Substitutions in a minibinder against a phage-related protein

The target was a phage-related protein from Pseudomonadota.

Target sequence: MKKISAHFFKTDSGNQPVKEWLLMLGDPDKKIIGQDIKSIEFGWPRDYQPPTLVKNLHGKVNEVRSNISDGRIARVLFAVIDQKMVLLHGFVKKSQKTPKADLDLAKSRLRDYERG

Starting binder, 70 residues: ESALEIAKKIFKDIKKMSDKELAKKYGVSEEKAQELYQKGANLENAEDEEDIEEDLKDFLEYLKELEAAQ

Predicted starting complex, target first:
């Protein structure tokens, strides 16, 4: 039984940026990220595997860290609100730290989600 | 004893507690207790020195914040 359910954040114009980003990735990479998200859906808040799959960034904003093709690391920023895993922003990491701009975007989308 | 070693001991005790038990201990919501757990897990999982320094600071500052709210 899932503990939380993944939900794509939707902009005011109706776009779903994480869904659109995932569709631009190759099928093997989409499958890896989807399996990692599913692990979190079933194991939240403590029982997903591996334990390094999720890092808390700030407040309710967390990130999924997926090892995708060509040694790259995909990051999906999310928050858990009312048992929903709201997928706020996705990108491929260029550095060890989540860039401030990406974190700020996820925070802004979380604020929009909580208002609406 | 270093701040890192003290933090690791504190998180060892936190890991033994459910979110409900942890919330009761600090007089906070389960949501804040869950965040405290996640900050400790960040530190436990950190491997390079920059991440260790940042995650140690985040964990101890958040812990101090929760203790002060009590």
């Amino acid at each position: 039984m899932k503990k939380i359910s993944a939900h794509f954040f939707k902009t005011d114009s109706g776009n779903q940026p994480v869904k659109e980003w995932l569709l631009m990735l190759g099928d093997p990479d989409k499958k890896i990220i989807g399996q990692d998200i599913k692990s979190i859906e079933f194991g939240w808040p403590r029982d997903y595997q591996p334990p390094t799959l999720v890092k808390n960034l700030h407040g309710k904003v967390n990130e999924v860290r997926s090892n995708i093709s060509d040694g790259r690391i995909a990051r999906v920023l999310f928050a858990v609100i009312d048992q929903k895993m709201v997928l706020l922003h996705g990108f491929v990491k260029k550095s060890q730290k989540t860039p401030k701009a990406d974190l700020d975007l996820a925070k802004s989308r979380l604020r929009d989600y909580e208002r609406g | 004893e270093s701040a890192l070693e003290i933090a690791k001991k504190i998180f060892k005790d936190i890991k033994k507690m459910s979110d409900k038990e942890l919330a009761k201990k600090y007089g906070v919501s389960e949501e804040k207790a869950q965040e405290l757990y996640q900050k400790g897990a960040n530190l436990e999982n950190a491997e390079d020195e920059e991440d260790i320094e940042e995650d140690l600071k985040d964990f101890l500052e958040y812990l101090k914040e929760l203790e002060a709210a009590q």

All structures and effects on binding described here were computed predictions, and none was measured.

The first design made D55N in the binder's fourth helix, where Asp55 formed a salt bridge with the target's Lys55. Predicted binding was weaker than for the starting sequence, which remained the baseline. Asn55 only grazed the lysine, and although the binder's Asn42 gained contact with target Asn56, that apparently did not make up for the lost charge pair.

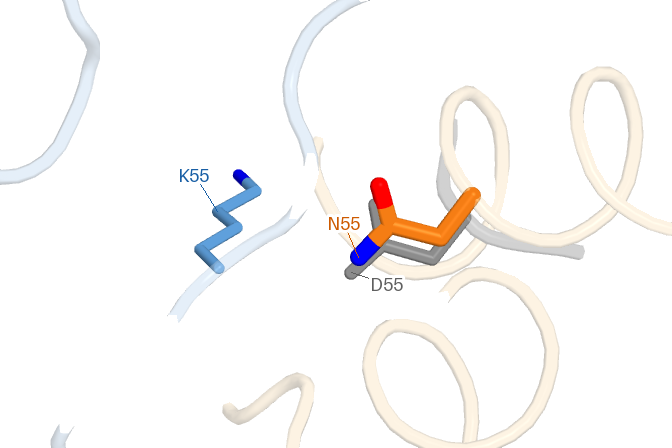
D55N beside target Lys55, with the old side chain in gray, the new one in orange and target residues in blue. The close-ups each come from a single predicted structure, whose polar contacts are dashed; the text counts only contacts that most of the models share.

L22A shortened a leucine in helix 2 that lightly touched the target's Arg46. This was computed to be unfavorable. Ala22 had no lasting contact with the target, but so little was lost there that the leucine may have mattered more for supporting the binder's own fold.

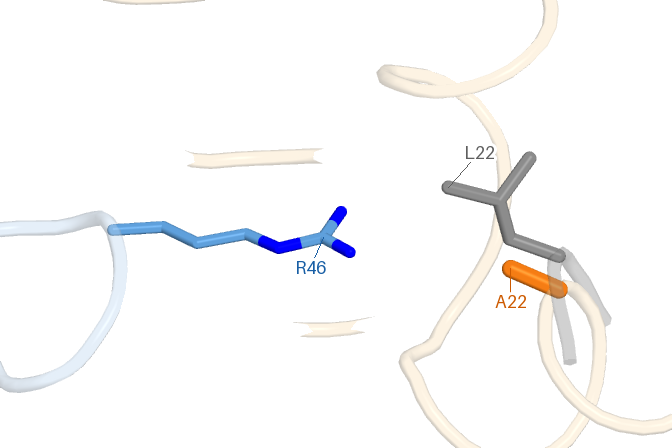
L22A near target Arg46.

Next came D19M+N45L+D55E. Asp19 and Asp55 formed salt bridges with target Arg46 and Lys55, while Asn45 hydrogen-bonded to the backbone of target Pro51 and rested against Thr52. The combination was strongly disfavored by the calculation, which could not place the binder reliably. Methionine cannot form a salt bridge, nor can a leucine side chain donate a hydrogen bond, but the individual costs could not be separated.

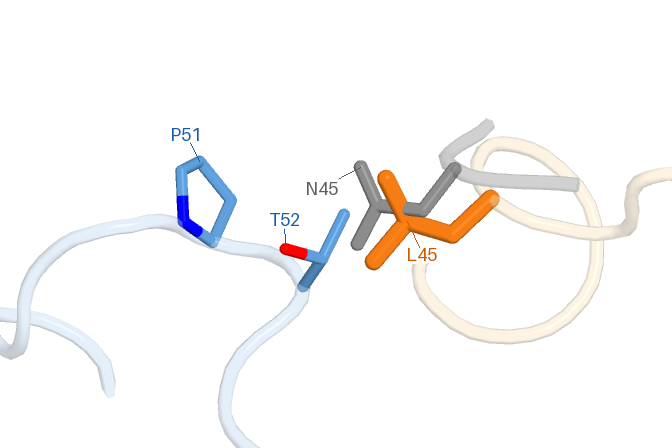
N45L with target Pro51 and Thr52.

Q34F replaced a glutamine in helix 3 that lay against the target's Trp44 and Pro45 and hydrogen-bonded to the tryptophan. Predicted affinity was much higher, and this design became the baseline. Phe34 kept contact with both residues, and the binder's Gln38 gained a hydrogen bond to target Asn62. Tryptophan and proline offer largely nonpolar ring surfaces, which probably suited a phenyl ring well enough to outweigh the lost hydrogen bond.

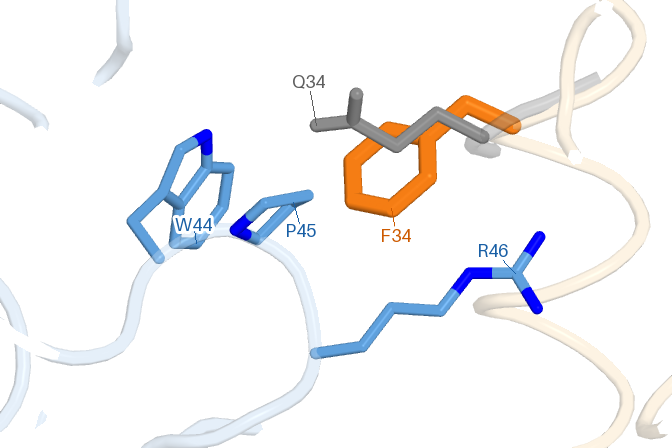
Q34F with target Trp44, Pro45 and Arg46.

F34L+E50Q+E54R changed that phenylalanine along with two glutamates in helix 4. In the baseline, Glu50 had no stable target contact and Glu54 paired with target Lys97. Predicted binding was far weaker. Leu34 still reached Trp44 and Pro45, but the bond from Gln38 to target Asn62 disappeared, and Gln50 made no lasting contact. Arg54 brought a positive charge close to target Lys55. Both that repulsion and the loss of the aromatic ring may have contributed.

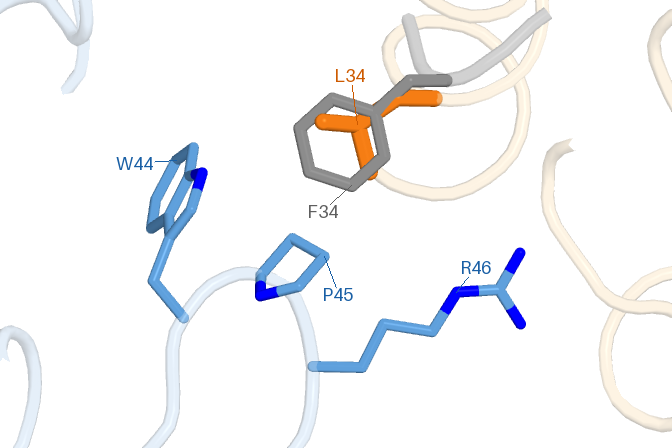
F34L with target Trp44, Pro45 and Arg46.

In E47R+D55S+L66I, only one of the replaced residues had a steady partner: Asp55, paired with target Lys55. Glu47 sat in a loop and Leu66 in helix 4. The set was predicted to be helpful, and all three substitutions joined Q34F in the baseline. Arg47 brushed target Thr52, Ser55 brushed Lys55, and Ile66 stayed clear of the target. The binder's Asp51 and Glu54 now both paired with Lys55, Glu54 having left Lys97. This replacement of the lost salt bridge, not seen with D55N, may explain the different result, though no single substitution could be credited.

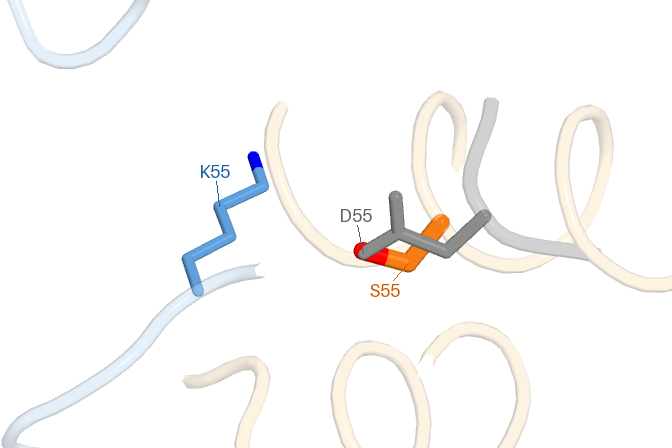
D55S beside target Lys55.

E35F removed a helix 3 glutamate that touched the target's Gly59 and hydrogen-bonded to its backbone. Predicted affinity was lower, so the baseline stood. Phe35 lay against Gly59 and Lys60, and the binder's Lys39 lost its hydrogen bond to the backbone of target Leu57. A bulky ring may have been a poor fit against this loop.

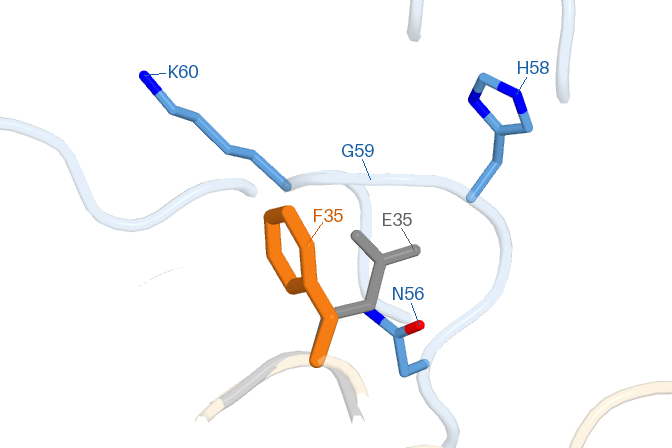
E35F with target Asn56, His58, Gly59 and Lys60.

K15L+S18D+Y37W altered three binder residues around the target's Arg46. Lys15 and Ser18 touched it only lightly, while Tyr37 sat against it. The calculation disfavored this design. Trp37 kept its contact with the arginine, but neither Leu15 nor Asp18 engaged the target, so the added negative charge found no partner. These small contact changes did not clearly explain the result.

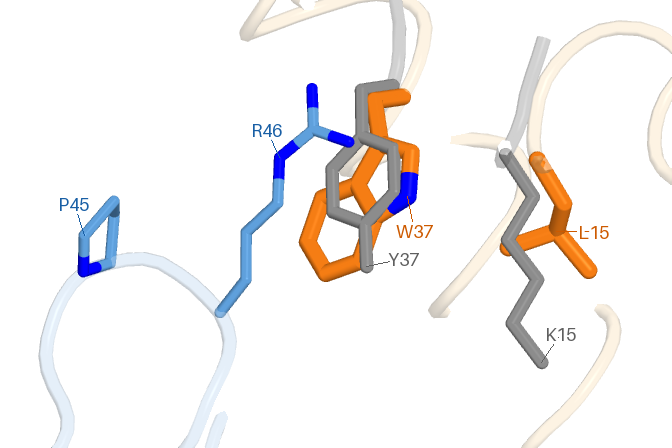
Y37W and K15L near target Pro45 and Arg46.

N42D changed a helix 3 asparagine that rested on target Lys55 and hydrogen-bonded to the backbone of Asn56. It was predicted to be very harmful, and no dependable binding arrangement emerged. An acid next to a lysine might look attractive, but aspartate lacks the amide NH2 of asparagine. If that group was donating to a backbone carbonyl, the substitution would have turned a hydrogen bond into a repulsion between oxygens.

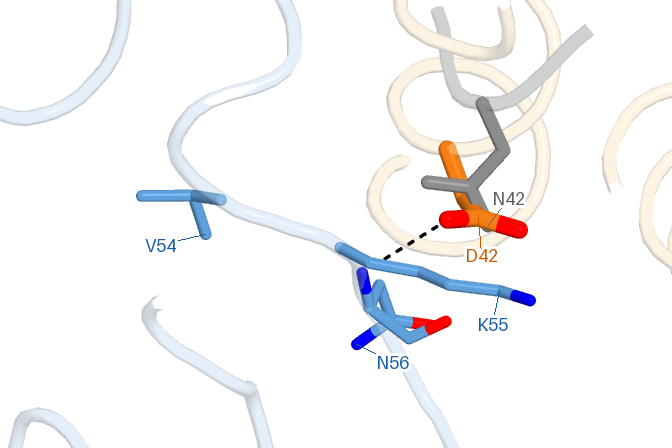
N42D with target Val54, Lys55 and Asn56.

D51I replaced the helix 4 aspartate that by then formed salt bridges with both Lys55 and Arg65 of the target. It was computed to be unfavorable. Ile51 leaned on target Gln96 and Lys97 instead, and the binder's Glu50 gained a salt bridge with Lys97. Those contacts seemed a poor exchange for one carboxylate serving two positive residues.

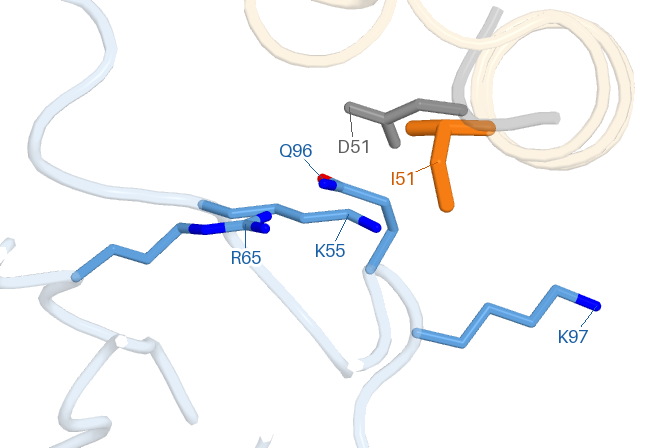
D51I with target Lys55, Arg65, Gln96 and Lys97.

D19E+E35A+Y37M touched both contacts that Asp19 and Tyr37 made with target Arg46, as well as the hydrogen bond from Glu35 to target Gly59. Predicted binding was much weaker, and the binder's position became uncertain. Lengthening the acid and removing the ring could together have unsettled the arginine, although the alanine may also have played a part.

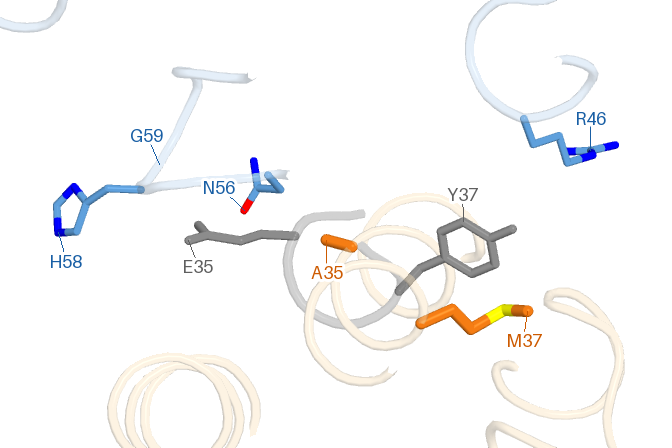
E35A and Y37M with target Arg46, Asn56, His58 and Gly59.

E35L again replaced the glutamate bonded to the backbone of target Gly59. It was predicted to be harmless, with about the same result as the baseline, and was not carried forward. Leu35 only skimmed target Asn56 and Gly59. The binder's Lys39 lost its bond to Leu57, and Glu54 switched from target Lys55 to Lys97. The backbone hydrogen bonds of Glu35 and Lys39 therefore looked dispensable, suggesting that the cost of E35F came from the ring's size or shape.

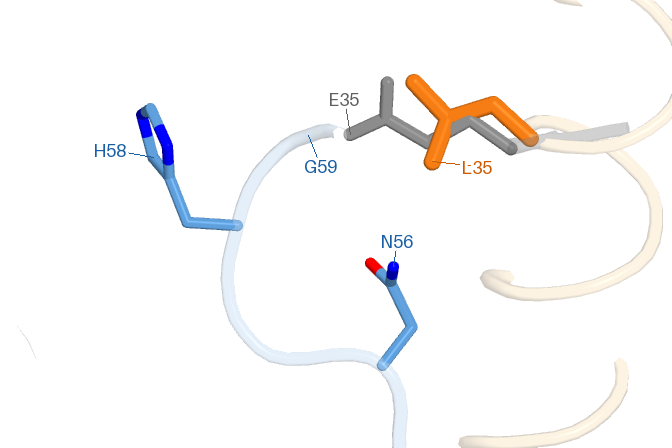
E35L with target Asn56, His58 and Gly59.

E35P+D48L+D51L replaced three acids: Glu35 at target Gly59, the loop residue Asp48 that hydrogen-bonded to target Gln96, and Asp51 at target Lys55 and Arg65. This was computed to be highly unfavorable, leaving no trustworthy model of the complex. Proline could have distorted helix 3, which carried much of the interface, and neither leucine could reproduce the polar bonds of an aspartate.

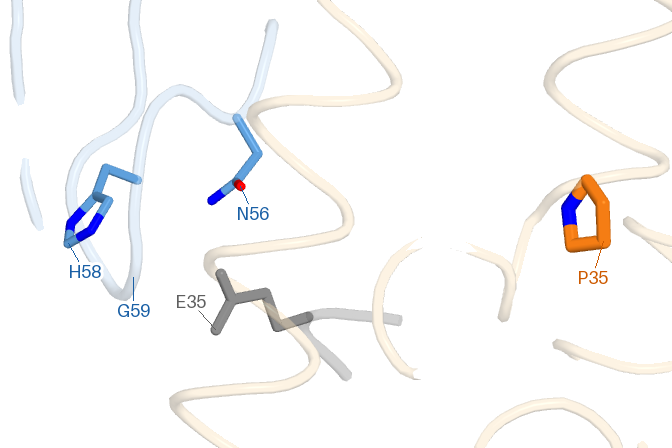
E35P laid onto the earlier design's pose, with target Asn56, His58 and Gly59.

F34W enlarged the ring that sat against the target's Trp44 and Pro45. Predicted affinity was far lower. Trp34 still touched both, but the binder's Gln38 lost its hydrogen bonds to target Asn56 and Asn62, and Lys39 lost its bond to Leu57. The larger indole probably shifted helix 3 enough to disrupt the polar contacts one turn along.

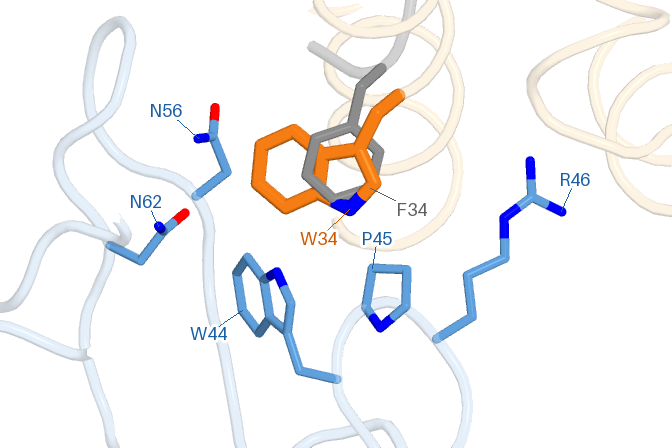
F34W with target Trp44, Pro45, Arg46, Asn56 and Asn62.

L22D+E31W+N45Y changed Leu22 at the edge of target Arg46, Glu31 in its salt bridge with target Lys60, and Asn45 at target Pro51 and Thr52. The calculation strongly disfavored it and found no convincing placement for the binder. Possible causes included a charge where the fold needed leucine, the lost salt bridge, and a large ring replacing a compact hydrogen-bonding side chain.

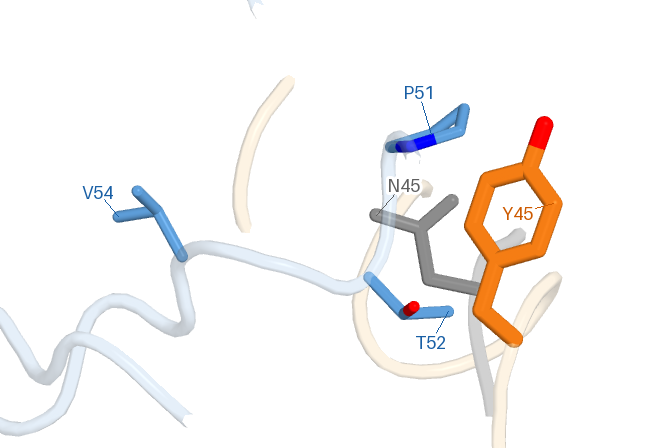
N45Y with target Pro51, Thr52 and Val54.

F34W+Y37I+D51M altered the binder's contacts with target Trp44 and Pro45, with Arg46, and with Lys55 and Arg65, respectively. The trio was predicted to be severely harmful, and the docking was too uncertain to read contacts from. This was consistent with the earlier costs of F34W and of removing the Asp51 charge, so it said little about Ile37 itself.

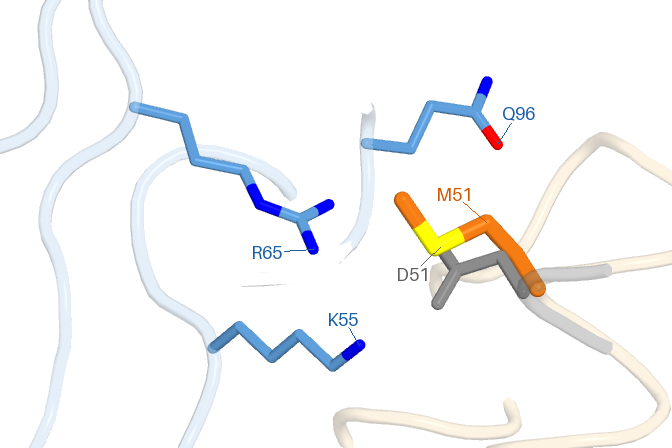
D51M laid onto the earlier design's pose, with target Lys55, Arg65 and Gln96.

F34H+E35Q+Y37F made three modest changes along helix 3, at residues facing target Trp44 and Pro45, Gly59, and Arg46. Predicted binding was much weaker. His34 and Phe37 kept their predecessors' partners, while Gln35 only grazed Gly59 and Lys60. Elsewhere, the binder's Lys39 and Asn45 lost their bonds to the target backbone and Asp51 lost its salt bridge with Lys55, though Glu54 gained one with Lys97. The more polar histidine may have seated the helix less well, but its effect was not isolated.

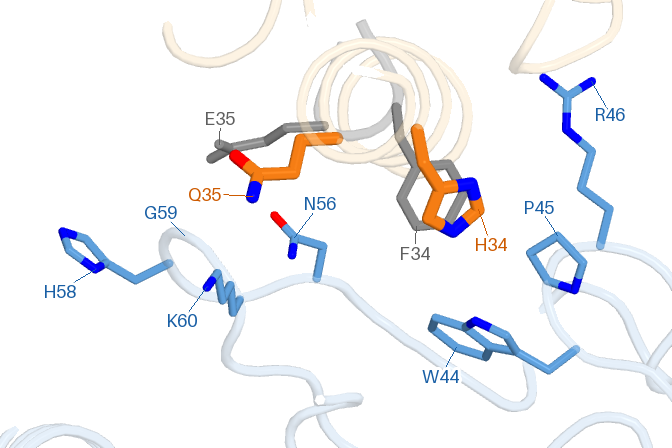
F34H and E35Q with target Trp44, Pro45, Arg46, Asn56, His58, Gly59 and Lys60.

The best design overall was Q34F+E47R+D55S+L66I. Its interface was modelled with confidence, and its predicted binding was far stronger than that of the starting binder.

Final sequence: ESALEIAKKIFKDIKKMSDKELAKKYGVSEEKAFELYQKGANLENARDEEDIEESLKDFLEYLKEIEAAQ

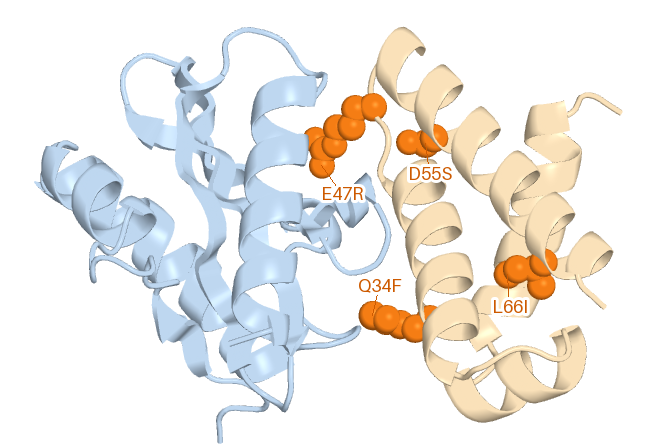
The final complex, with the target in pale blue, the binder in pale orange and the side chains that differ from the start as orange spheres.

For this target, the predictions favored a mostly polar interface with one well-fitted hydrophobic ring. That ring was the binder's Phe34, against target Trp44 and Pro45. Glutamine and tryptophan did much worse there, as did the combinations containing leucine or histidine. Further along helix 3, the favored design had amides at binder positions 38, 42 and 45, bonding to target Asn56, Asn62 and the Pro51 backbone. Asn42 had the most direct support, since even aspartate was strongly disfavored.

The predictions also favored acids facing the target's positive residues: Asp51 at Lys55 and Arg65, Glu54 at Lys55, Asp19 at Arg46 and Glu31 at Lys60, with Tyr37 also lying against Arg46. Of these, only Asp51 was tested alone. Binder position 35 accepted glutamate or leucine but did worse with phenylalanine, and Leu22 was preferred to alanine despite its marginal contact. The changes to avoid, by these calculations, were oversized rings at positions 34 and 35, an acid at 42, removing an acid from target Lys55 without a replacement, and probably a positive charge beside that lysine or a proline within helix 3.